The surface this binder covers is a mostly helical patch on a site-specific integrase from Paenibacillus, where nonpolar side chains lie among charged and polar ones. The binder is a 71-residue minibinder that lays two helices against it. All structures and outcomes described here are computed predictions, with no binding measurements behind them.

Target sequence: MNYIQGFEAYLRSKDRSENTVSCYIRDVLQFIAWYRGKTEYGLDKWIELDGVEYKKVLQSTNQAILTINRKIASINVFSQWMHQQGYIKEEIHIEAVRNKVVRQYRVVRSRSFCR

Starting binder sequence: SSSEEEKEAIEKIMKIILKIGMLLYQVDEEIEKEEGLSEEEKKALKKILGPIRPLLFQIEDKLEEELEEAE

In silico complex, binder last:
């Protein structure tokens, strides 16, 4: 099943700009590559624990918290779409990373999603 | 050179790299579907392709950082 082609079509159906679509697809491709490297199962077997593990992987990088949360948001949108299509039985939601610096960032820069 | 010209150049390069990422995804899908390959052959092909994805993602993450700095 080519989930990326379907997800791209879905994003374009919501009148997202080319740059926004590209950003979602980039974040989701990173997740899929990680998932396929950790398990022999298809994405149809994706469970909540896999999302928790990926969040820990992202937190182990030197990426900014705003970037990590953007990637988490992209994966949550992808999960919602997969569930709507019937590819996974339960929608999966990964909780964003929180800290005190995020409040200052939100006042100056608000980038919780791909733009 | 302005930061707008730099942003446009980075965005162009990122679009090309994204196309490469999408093709690598499609290659994985085709390998999995291929009835002429044994499970051992499928594993061998995926192992050969495995190192490419982390390098591609490192490039993407670096370019995103530069795009944010160019503001």
């Amino acid at each position: 099943m080519n989930y990326i082609q379907g997800f791209e079509a879905y994003l374009r159906s919501k009148d997202r700009s080319e740059n926004t679509v590209s950003c979602y697809i980039r974040d989701v491709l990173q997740f899929i590559a990680w998932y396929r490297g950790k398990t022999e199962y298809g994405l149809d077997k994706w469970i909540e624990l896999d999302g928790v593990e990926y969040k820990k992987v992202l937190q182990s990088t030197n990426q900014a918290i705003l970037t990590i949360n953007r990637k988490i948001a992209s994966i949550n949108v992808f999960s919602q779409w997969m569930h709507q299509q019937g590819y996974i039985k339960e929608e999966i939601h990964i909780e964003a990373v929180r800290n005190k610096v995020v409040r200052q960032y939100r006042v100056v820069r608000s980038r919780s999603f791909c733009r | 050179s302005s930061s707008e010209e730099e942003k446009e150049a980075i965005e162009k390069i990122m679009k090309i790299i994204l196309k490469i990422g999408m093709l690598l995804y499609q290659v994985d899908e085709e390998i999995e579907k291929e009835e002429g390959l044994s499970e051992e052959e499928k594993k061998a092909l995926k192992k050969i392709l495995g190192p490419i994805r982390p390098l591609l993602f490192q490039i993407e993450d670096k370019l995103e950082e530069e795009l944010e700095e160019a503001e």

Each mutant is built from and compared with the working design, which begins as the starting binder and is replaced only when a mutant ranks better. Residues belong to the binder unless marked as the target's.

## Mutant 1

What does D28→W/G50→N do, with one substitution in each helix?

Result: It ranks far worse. D28 forms a salt bridge with target R36, whereas tryptophan only rests against that arginine. Position 50 goes from no steady contact to grazing target G37, and D61 loses its hydrogen bond to target Q30. The lost charge pair is a plausible cause.

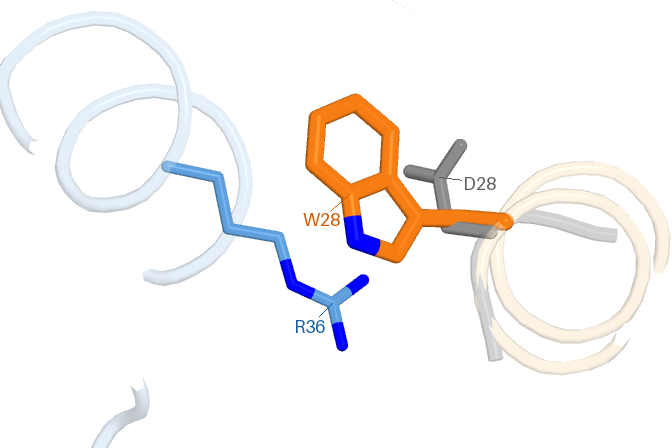
D28→W beside target R36, with the old side chain in gray, the new one in orange and the target in blue. Throughout, dashed lines are the polar contacts of just the one model drawn; some don't hold up in repeat predictions, and the text doesn't count them.

## Mutant 2

How does helix 1 take E11→L/K15→E/Y25→S?

Result: The mutant ranks far worse and cannot be placed reliably on the target. E11 and K15 only skim the surface, but Y25 lies against target N2, I4, L29, I32 and R36 and hydrogen-bonds to the backbone of target Y3. Serine is probably too small to fill that space.

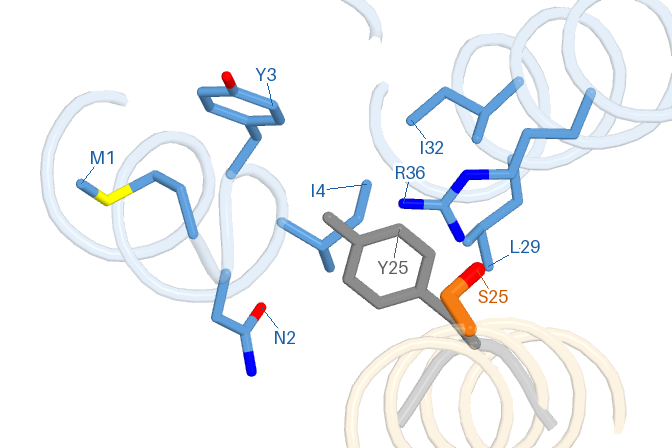
Y25→S, overlaid on the earlier pose, near target Y3, I4, L29, I32 and R36.

## Mutant 3

What follows from D61→R/E64→D in helix 2?

Result: The pair ranks far worse. D61 hydrogen-bonds to target Q30 and pairs with target K71, while R61 merely brushes target Q63. Shortening E64 removes its salt bridges to target R26 and R70. These losses appear to outweigh a new contact between M22 and target I4.

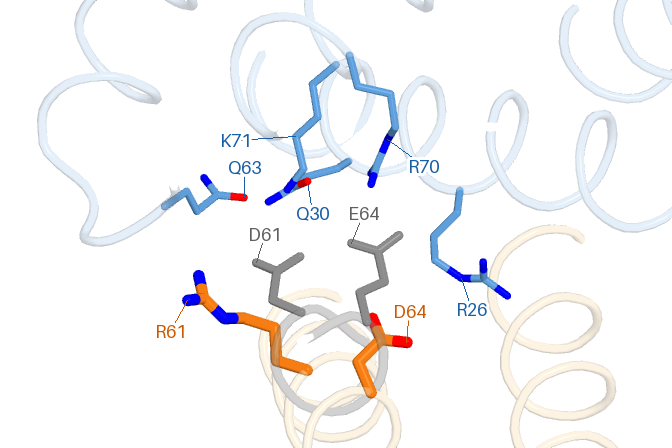
D61→R/E64→D with target R26, Q30, Q63, R70 and K71.

## Mutant 4

Where does G21→M/F57→S/E64→K land?

Result: It ranks worse. In helix 1, M21 adds packing against target L29 and Q30. In helix 2, S57 retains contact with target Q30 but gives up target L29 and A33, and K64 loses both of glutamate's salt bridges. E60 gains a hydrogen bond to target Q30, but the gains seem too small to compensate.

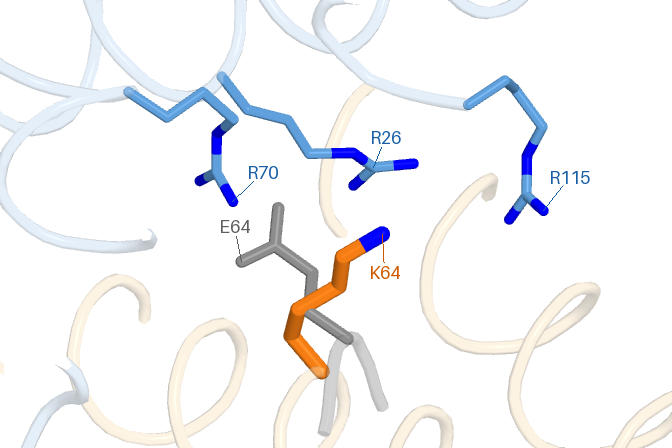
E64→K with target R26, R70 and R115.

## Mutant 5

What happens with L18→I/E60→R?

Result: This mutant ranks far worse, with no dependable binding position. L18 in helix 1 normally sits against target S22, I25 and R26, and E60 in helix 2 pairs with that same arginine. Reversing the charge could bring repulsion, and isoleucine's branch near the backbone may fit less well.

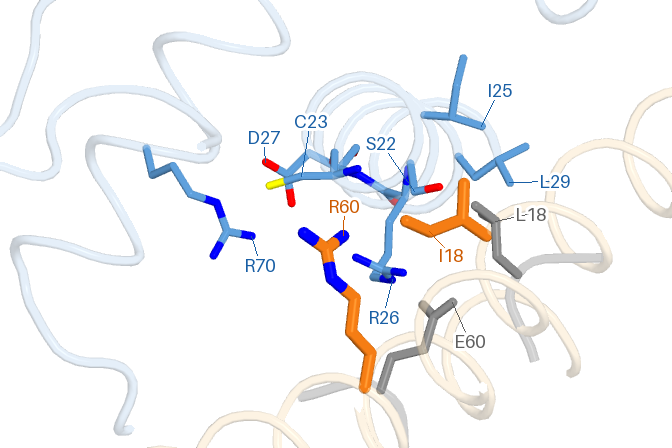
L18→I/E60→R, overlaid on the earlier pose, near target S22, I25 and R26.

## Mutant 6

How does E11→N/M22→K/E64→Y compare?

Result: It ranks about the same and is not kept. N11 loses a faint contact with target N19. K22 preserves methionine's packing against target I25 and adds a salt bridge to target E8, while Y64 trades two salt bridges for packing against target R70. Gains and losses may cancel.

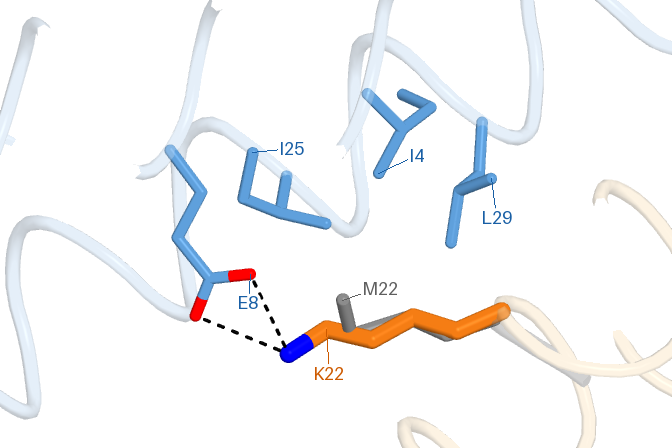
M22→K with target I4, E8, I25 and L29.

## Mutant 7

What is the effect of V27→L/G50→N/F57→Y?

Result: The mutant ranks better, and all three substitutions enter the working design. Position 27 has no steady target contact before or after, and N50 only grazes target R36 and G37. Y57 covers target L29, Q30 and A33 just as phenylalanine does. Its hydroxyl may suit this partly polar spot, but the contacts do not explain the gain.

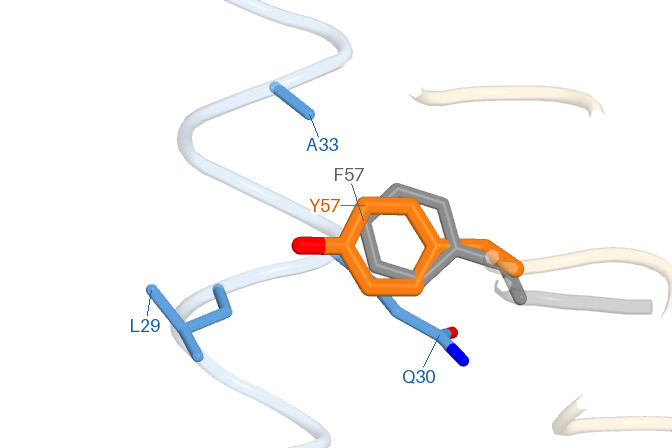
F57→Y with target L29, Q30 and A33.

## Mutant 8

What does L18→K/Y25→K/D28→V do along helix 1?

Result: It ranks far worse, and its placement becomes uncertain. Lysines replace the residues covering target I25 and the patch around target I4, L29 and I32, while valine cannot make D28's salt bridge to target R36. Putting charges against nonpolar surface is probably costly.

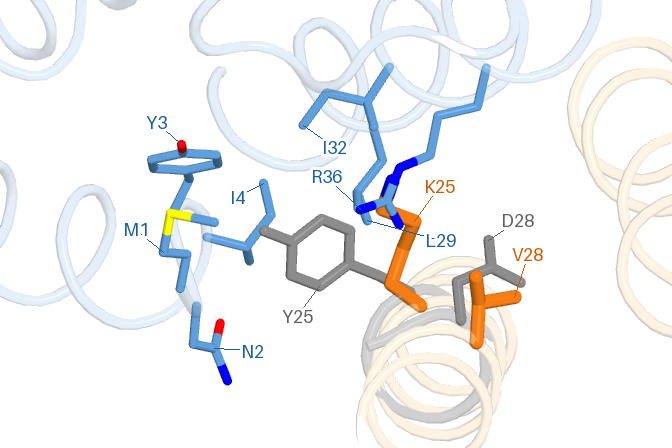
Y25→K/D28→V, overlaid on the earlier pose, near target I4, L29, I32 and R36.

## Mutant 9

How does L18→Y/E29→Q/R53→V fare?

Result: The combination ranks far worse. Y18 keeps target S22 and I25 but loses target R26, and neutral Q29 loses the salt bridge to target R36. V53 still meets target A33. Elsewhere, M14 leaves target R26 and Y57 shifts from target L29 and A33 toward that arginine, suggesting a wider disturbance of the fit.

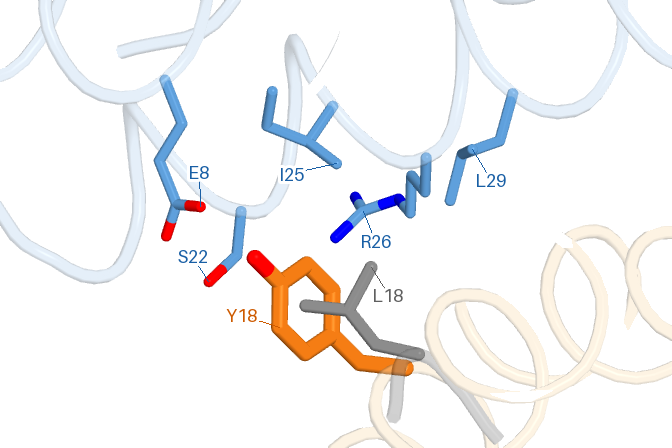
L18→Y with target S22, I25 and R26.

## Mutant 10

What comes of E29→K/K43→N?

Result: It ranks far worse, and no trustworthy complex emerges. In the working design, E29 pairs with target R36, and K43 in helix 2 pairs with target E40. Both substitutions remove a complementary charge, and K29 may also repel the arginine.

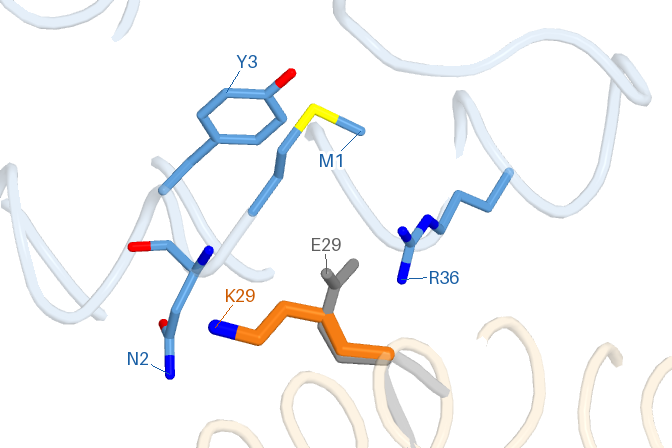
E29→K, overlaid on the earlier pose, near target M1, N2, Y3 and R36.

## Mutant 11

Where does Q26→N/E64→R rank?

Result: It ranks better, so both substitutions join the working design. N26 hydrogen-bonds to target N2, where glutamine has no steady contact. R64 gives up a salt bridge to target R70 and sits near that like charge, but pairs with target D27 and lies along target R26. Target R36 also gains a backbone hydrogen bond with Y25 and packing from D28. Either substitution, or both, could account for the gain.

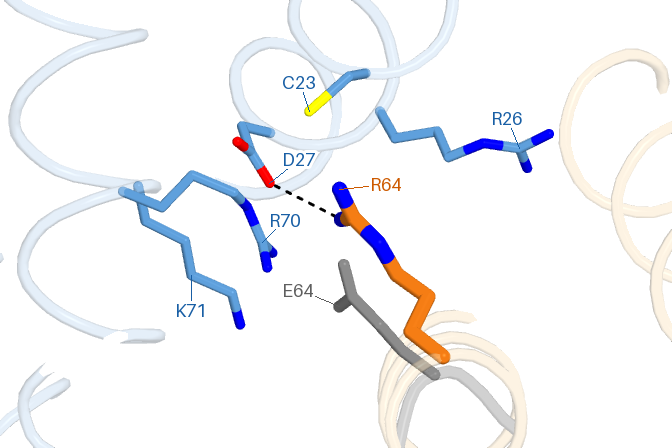
E64→R with target R26, D27 and R70.

## Mutant 12

What does D28→W/Y57→F/E71→D change?

Result: The mutant ranks worse. W28 stays against target R36 but cannot form aspartate's salt bridge. F57 keeps tyrosine's packing partners, and position 71, at the chain's end, stays off the target. The lost bridge is the most visible explanation, consistent with mutant 1, though the missing hydroxyl may matter too.

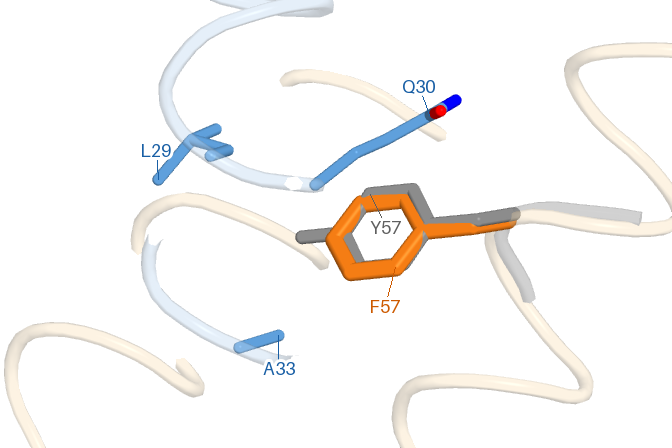
Y57→F with target L29, Q30 and A33.

## Mutant 13

How does D28→E/E60→D/R64→K, which preserves every charge, turn out?

Result: It ranks far worse. E28 keeps the contacts with target R36. D60 still pairs with target R26 but no longer packs against it, and both positions 60 and 61 lose hydrogen bonds to target Q30. K64 retains none of arginine's contacts. Reach and shape seem to matter in helix 2, beyond charge alone.

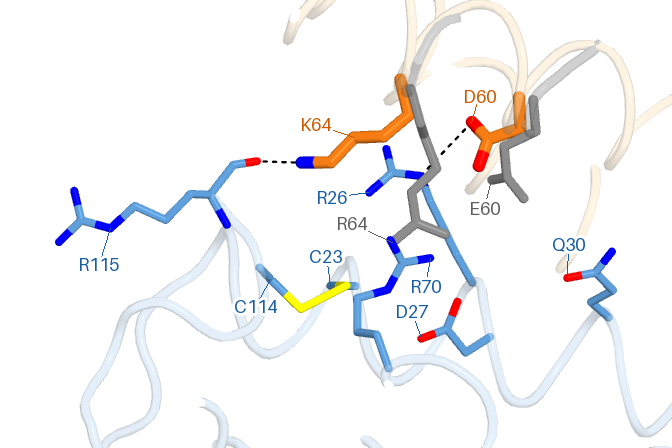
E60→D/R64→K with target R26, D27, Q30 and R70.

## Mutant 14

What happens when helix 2 carries Y57→F/Q58→S/R64→D?

Result: This version ranks worse. Position 57 keeps its packing, and position 58 has no steady contact either way. D64 pairs with target R70 in place of arginine's contacts with target R26 and D27, possibly a poor exchange. D28 also stops packing against target R36.

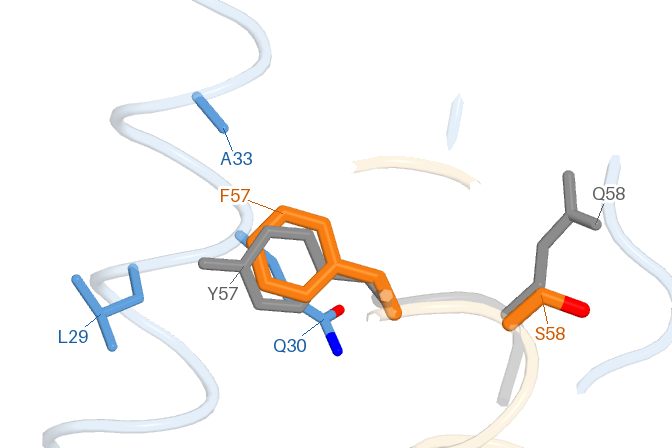
Y57→F/Q58→S with target L29, Q30 and A33.

## Mutant 15

How does the design respond to Y25→E/K43→H/D61→Q?

Result: It ranks worse. E25 keeps target I4 and pairs with target R36, but loses the ring's other packing and its hydrogen bonds. H43 hydrogen-bonds to target E40 instead of forming a salt bridge, and Q61 loses target Q30 and K71. Along helix 1, M22 and E29 gain contacts while M14 and L18 lose some. A new charge pair apparently cannot cover these losses.

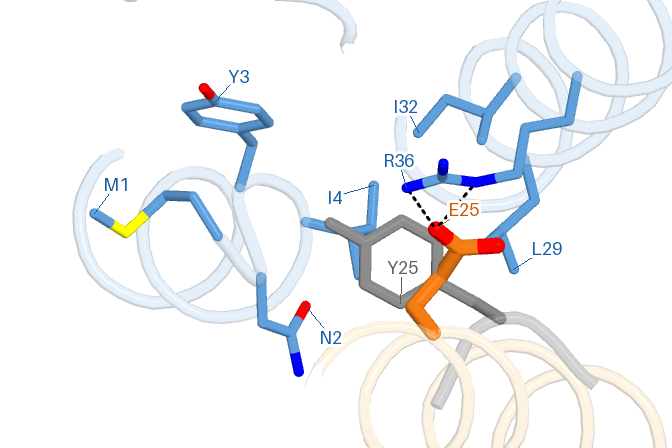
Y25→E with target Y3, I4, L29, I32 and R36.

## Mutant 16

What about M14→Q/L18→V/E29→D, all in helix 1?

Result: The mutant ranks far worse, with no reliable placement. The original residues engage target R26 (M14), target S22, I25 and R26 (L18), and target R36 (E29). Glutamine is more polar than methionine and the other replacements are shorter, so several contacts may weaken together.

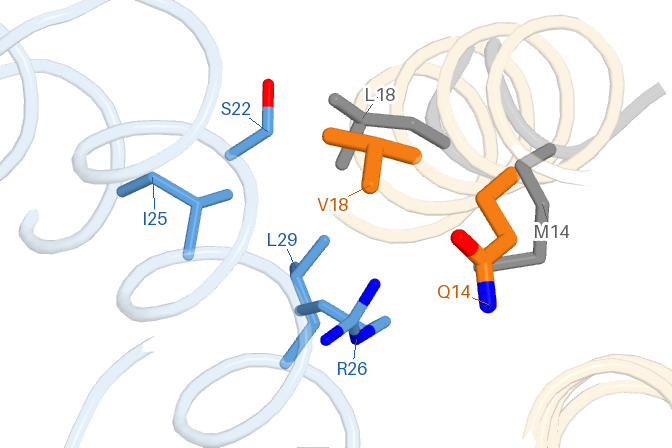
M14→Q/L18→V with target S22, I25, R26 and L29.

## Mutant 17

Where does L18→F/E29→D/E68→A leave the design?

Result: It ranks far worse. F18 keeps leucine's partners, but D29 loses the salt bridge to target R36 and A68, late in helix 2, loses the one to target R70. Y25, E60 and R64 also lose contacts with target N2, Q30 and R26, respectively. The missing bridges, the bulkier ring or both may be responsible.

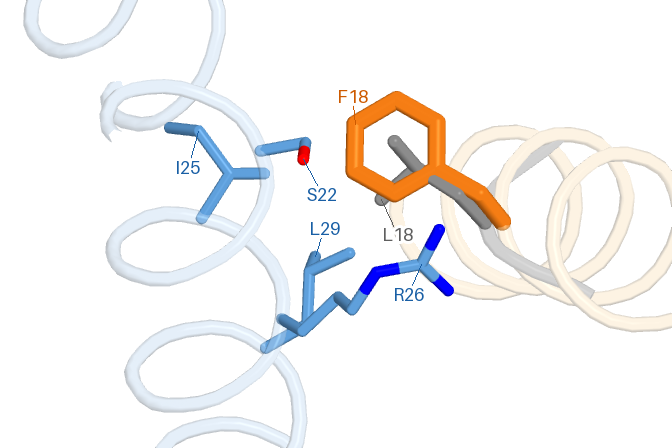
L18→F with target S22, I25, R26 and L29.

## Mutant 18

What results from M22→I/E71→D?

Result: The ranking is essentially unchanged, and the working design stays. I22 packs against target I25 instead of target I4 and L29, and position 71 remains out of contact. Target R36 loses its backbone hydrogen bond with Y25 and its packing with D28. Together with mutant 6, this suggests some tolerance at position 22.

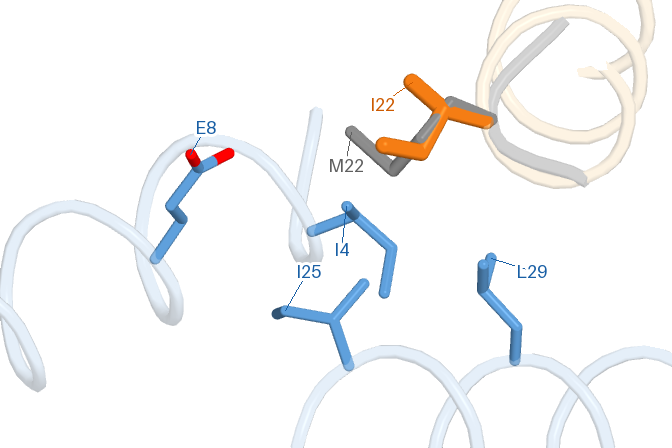
M22→I with target I4, E8, I25 and L29.

## Mutant 19

How does D28→A/N50→V/D61→G perform?

Result: It ranks far worse, and where it would sit is unclear. N50 only brushes target G37, but D28 pairs with target R36, and D61 engages target Q30 and K71. Removing both acids probably loosens both helices from the target, and glycine may also destabilize helix 2.

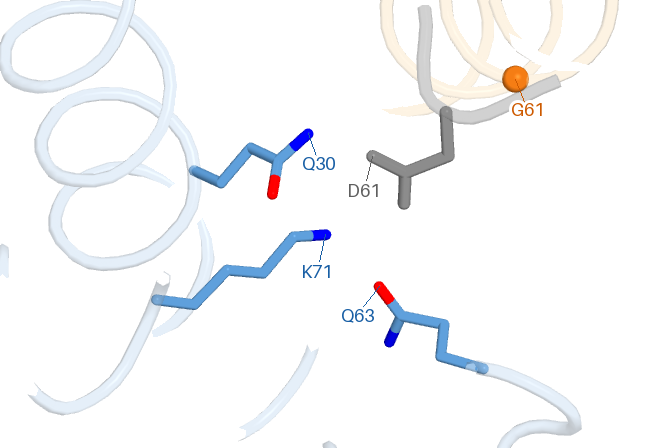
D61→G with target Q30, Q63 and K71.

## The final design

The best design overall is mutant 11, which carries Q26→N/V27→L/G50→N/F57→Y/E64→R relative to the start. It ranks better than the starting binder, and its interface is predicted with confidence.

Final sequence: SSSEEEKEAIEKIMKIILKIGMLLYNLDEEIEKEEGLSEEEKKALKKILNPIRPLLYQIEDKLREELEEAE

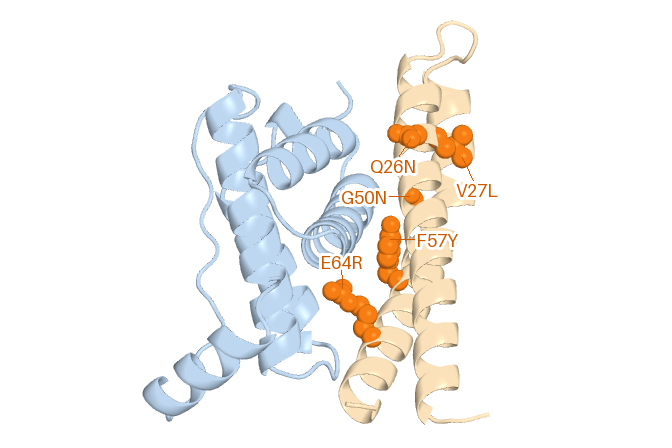
The final complex, with the target in pale blue, the binder in pale orange and the side chains that differ from the start as orange spheres.

## What this target wants

Every mutant combines substitutions, so preferences at single positions are inferences. For packing, the predictions favor M14 and L18 around target R26, a tyrosine at 25 over target I4, L29 and I32, and an aromatic ring at 57, preferably tyrosine, over target L29, Q30 and A33. Position 22 appears more forgiving.

Around that core, they favor matched charges with enough reach: D28 and E29 for target R36, K43 for target E40, E60 for target R26, D61 for target K71 and E68 for target R70. They also favor the combination of N26, hydrogen-bonded to target N2, and R64, paired with target D27.

For predicted binding, the changes to avoid are small or charged residues at 25, replacements for L18, lysine or aspartate at 64, shorter acids at 29 and 60, and removal or reversal of the negative charges at 28, 29, 60 and 61.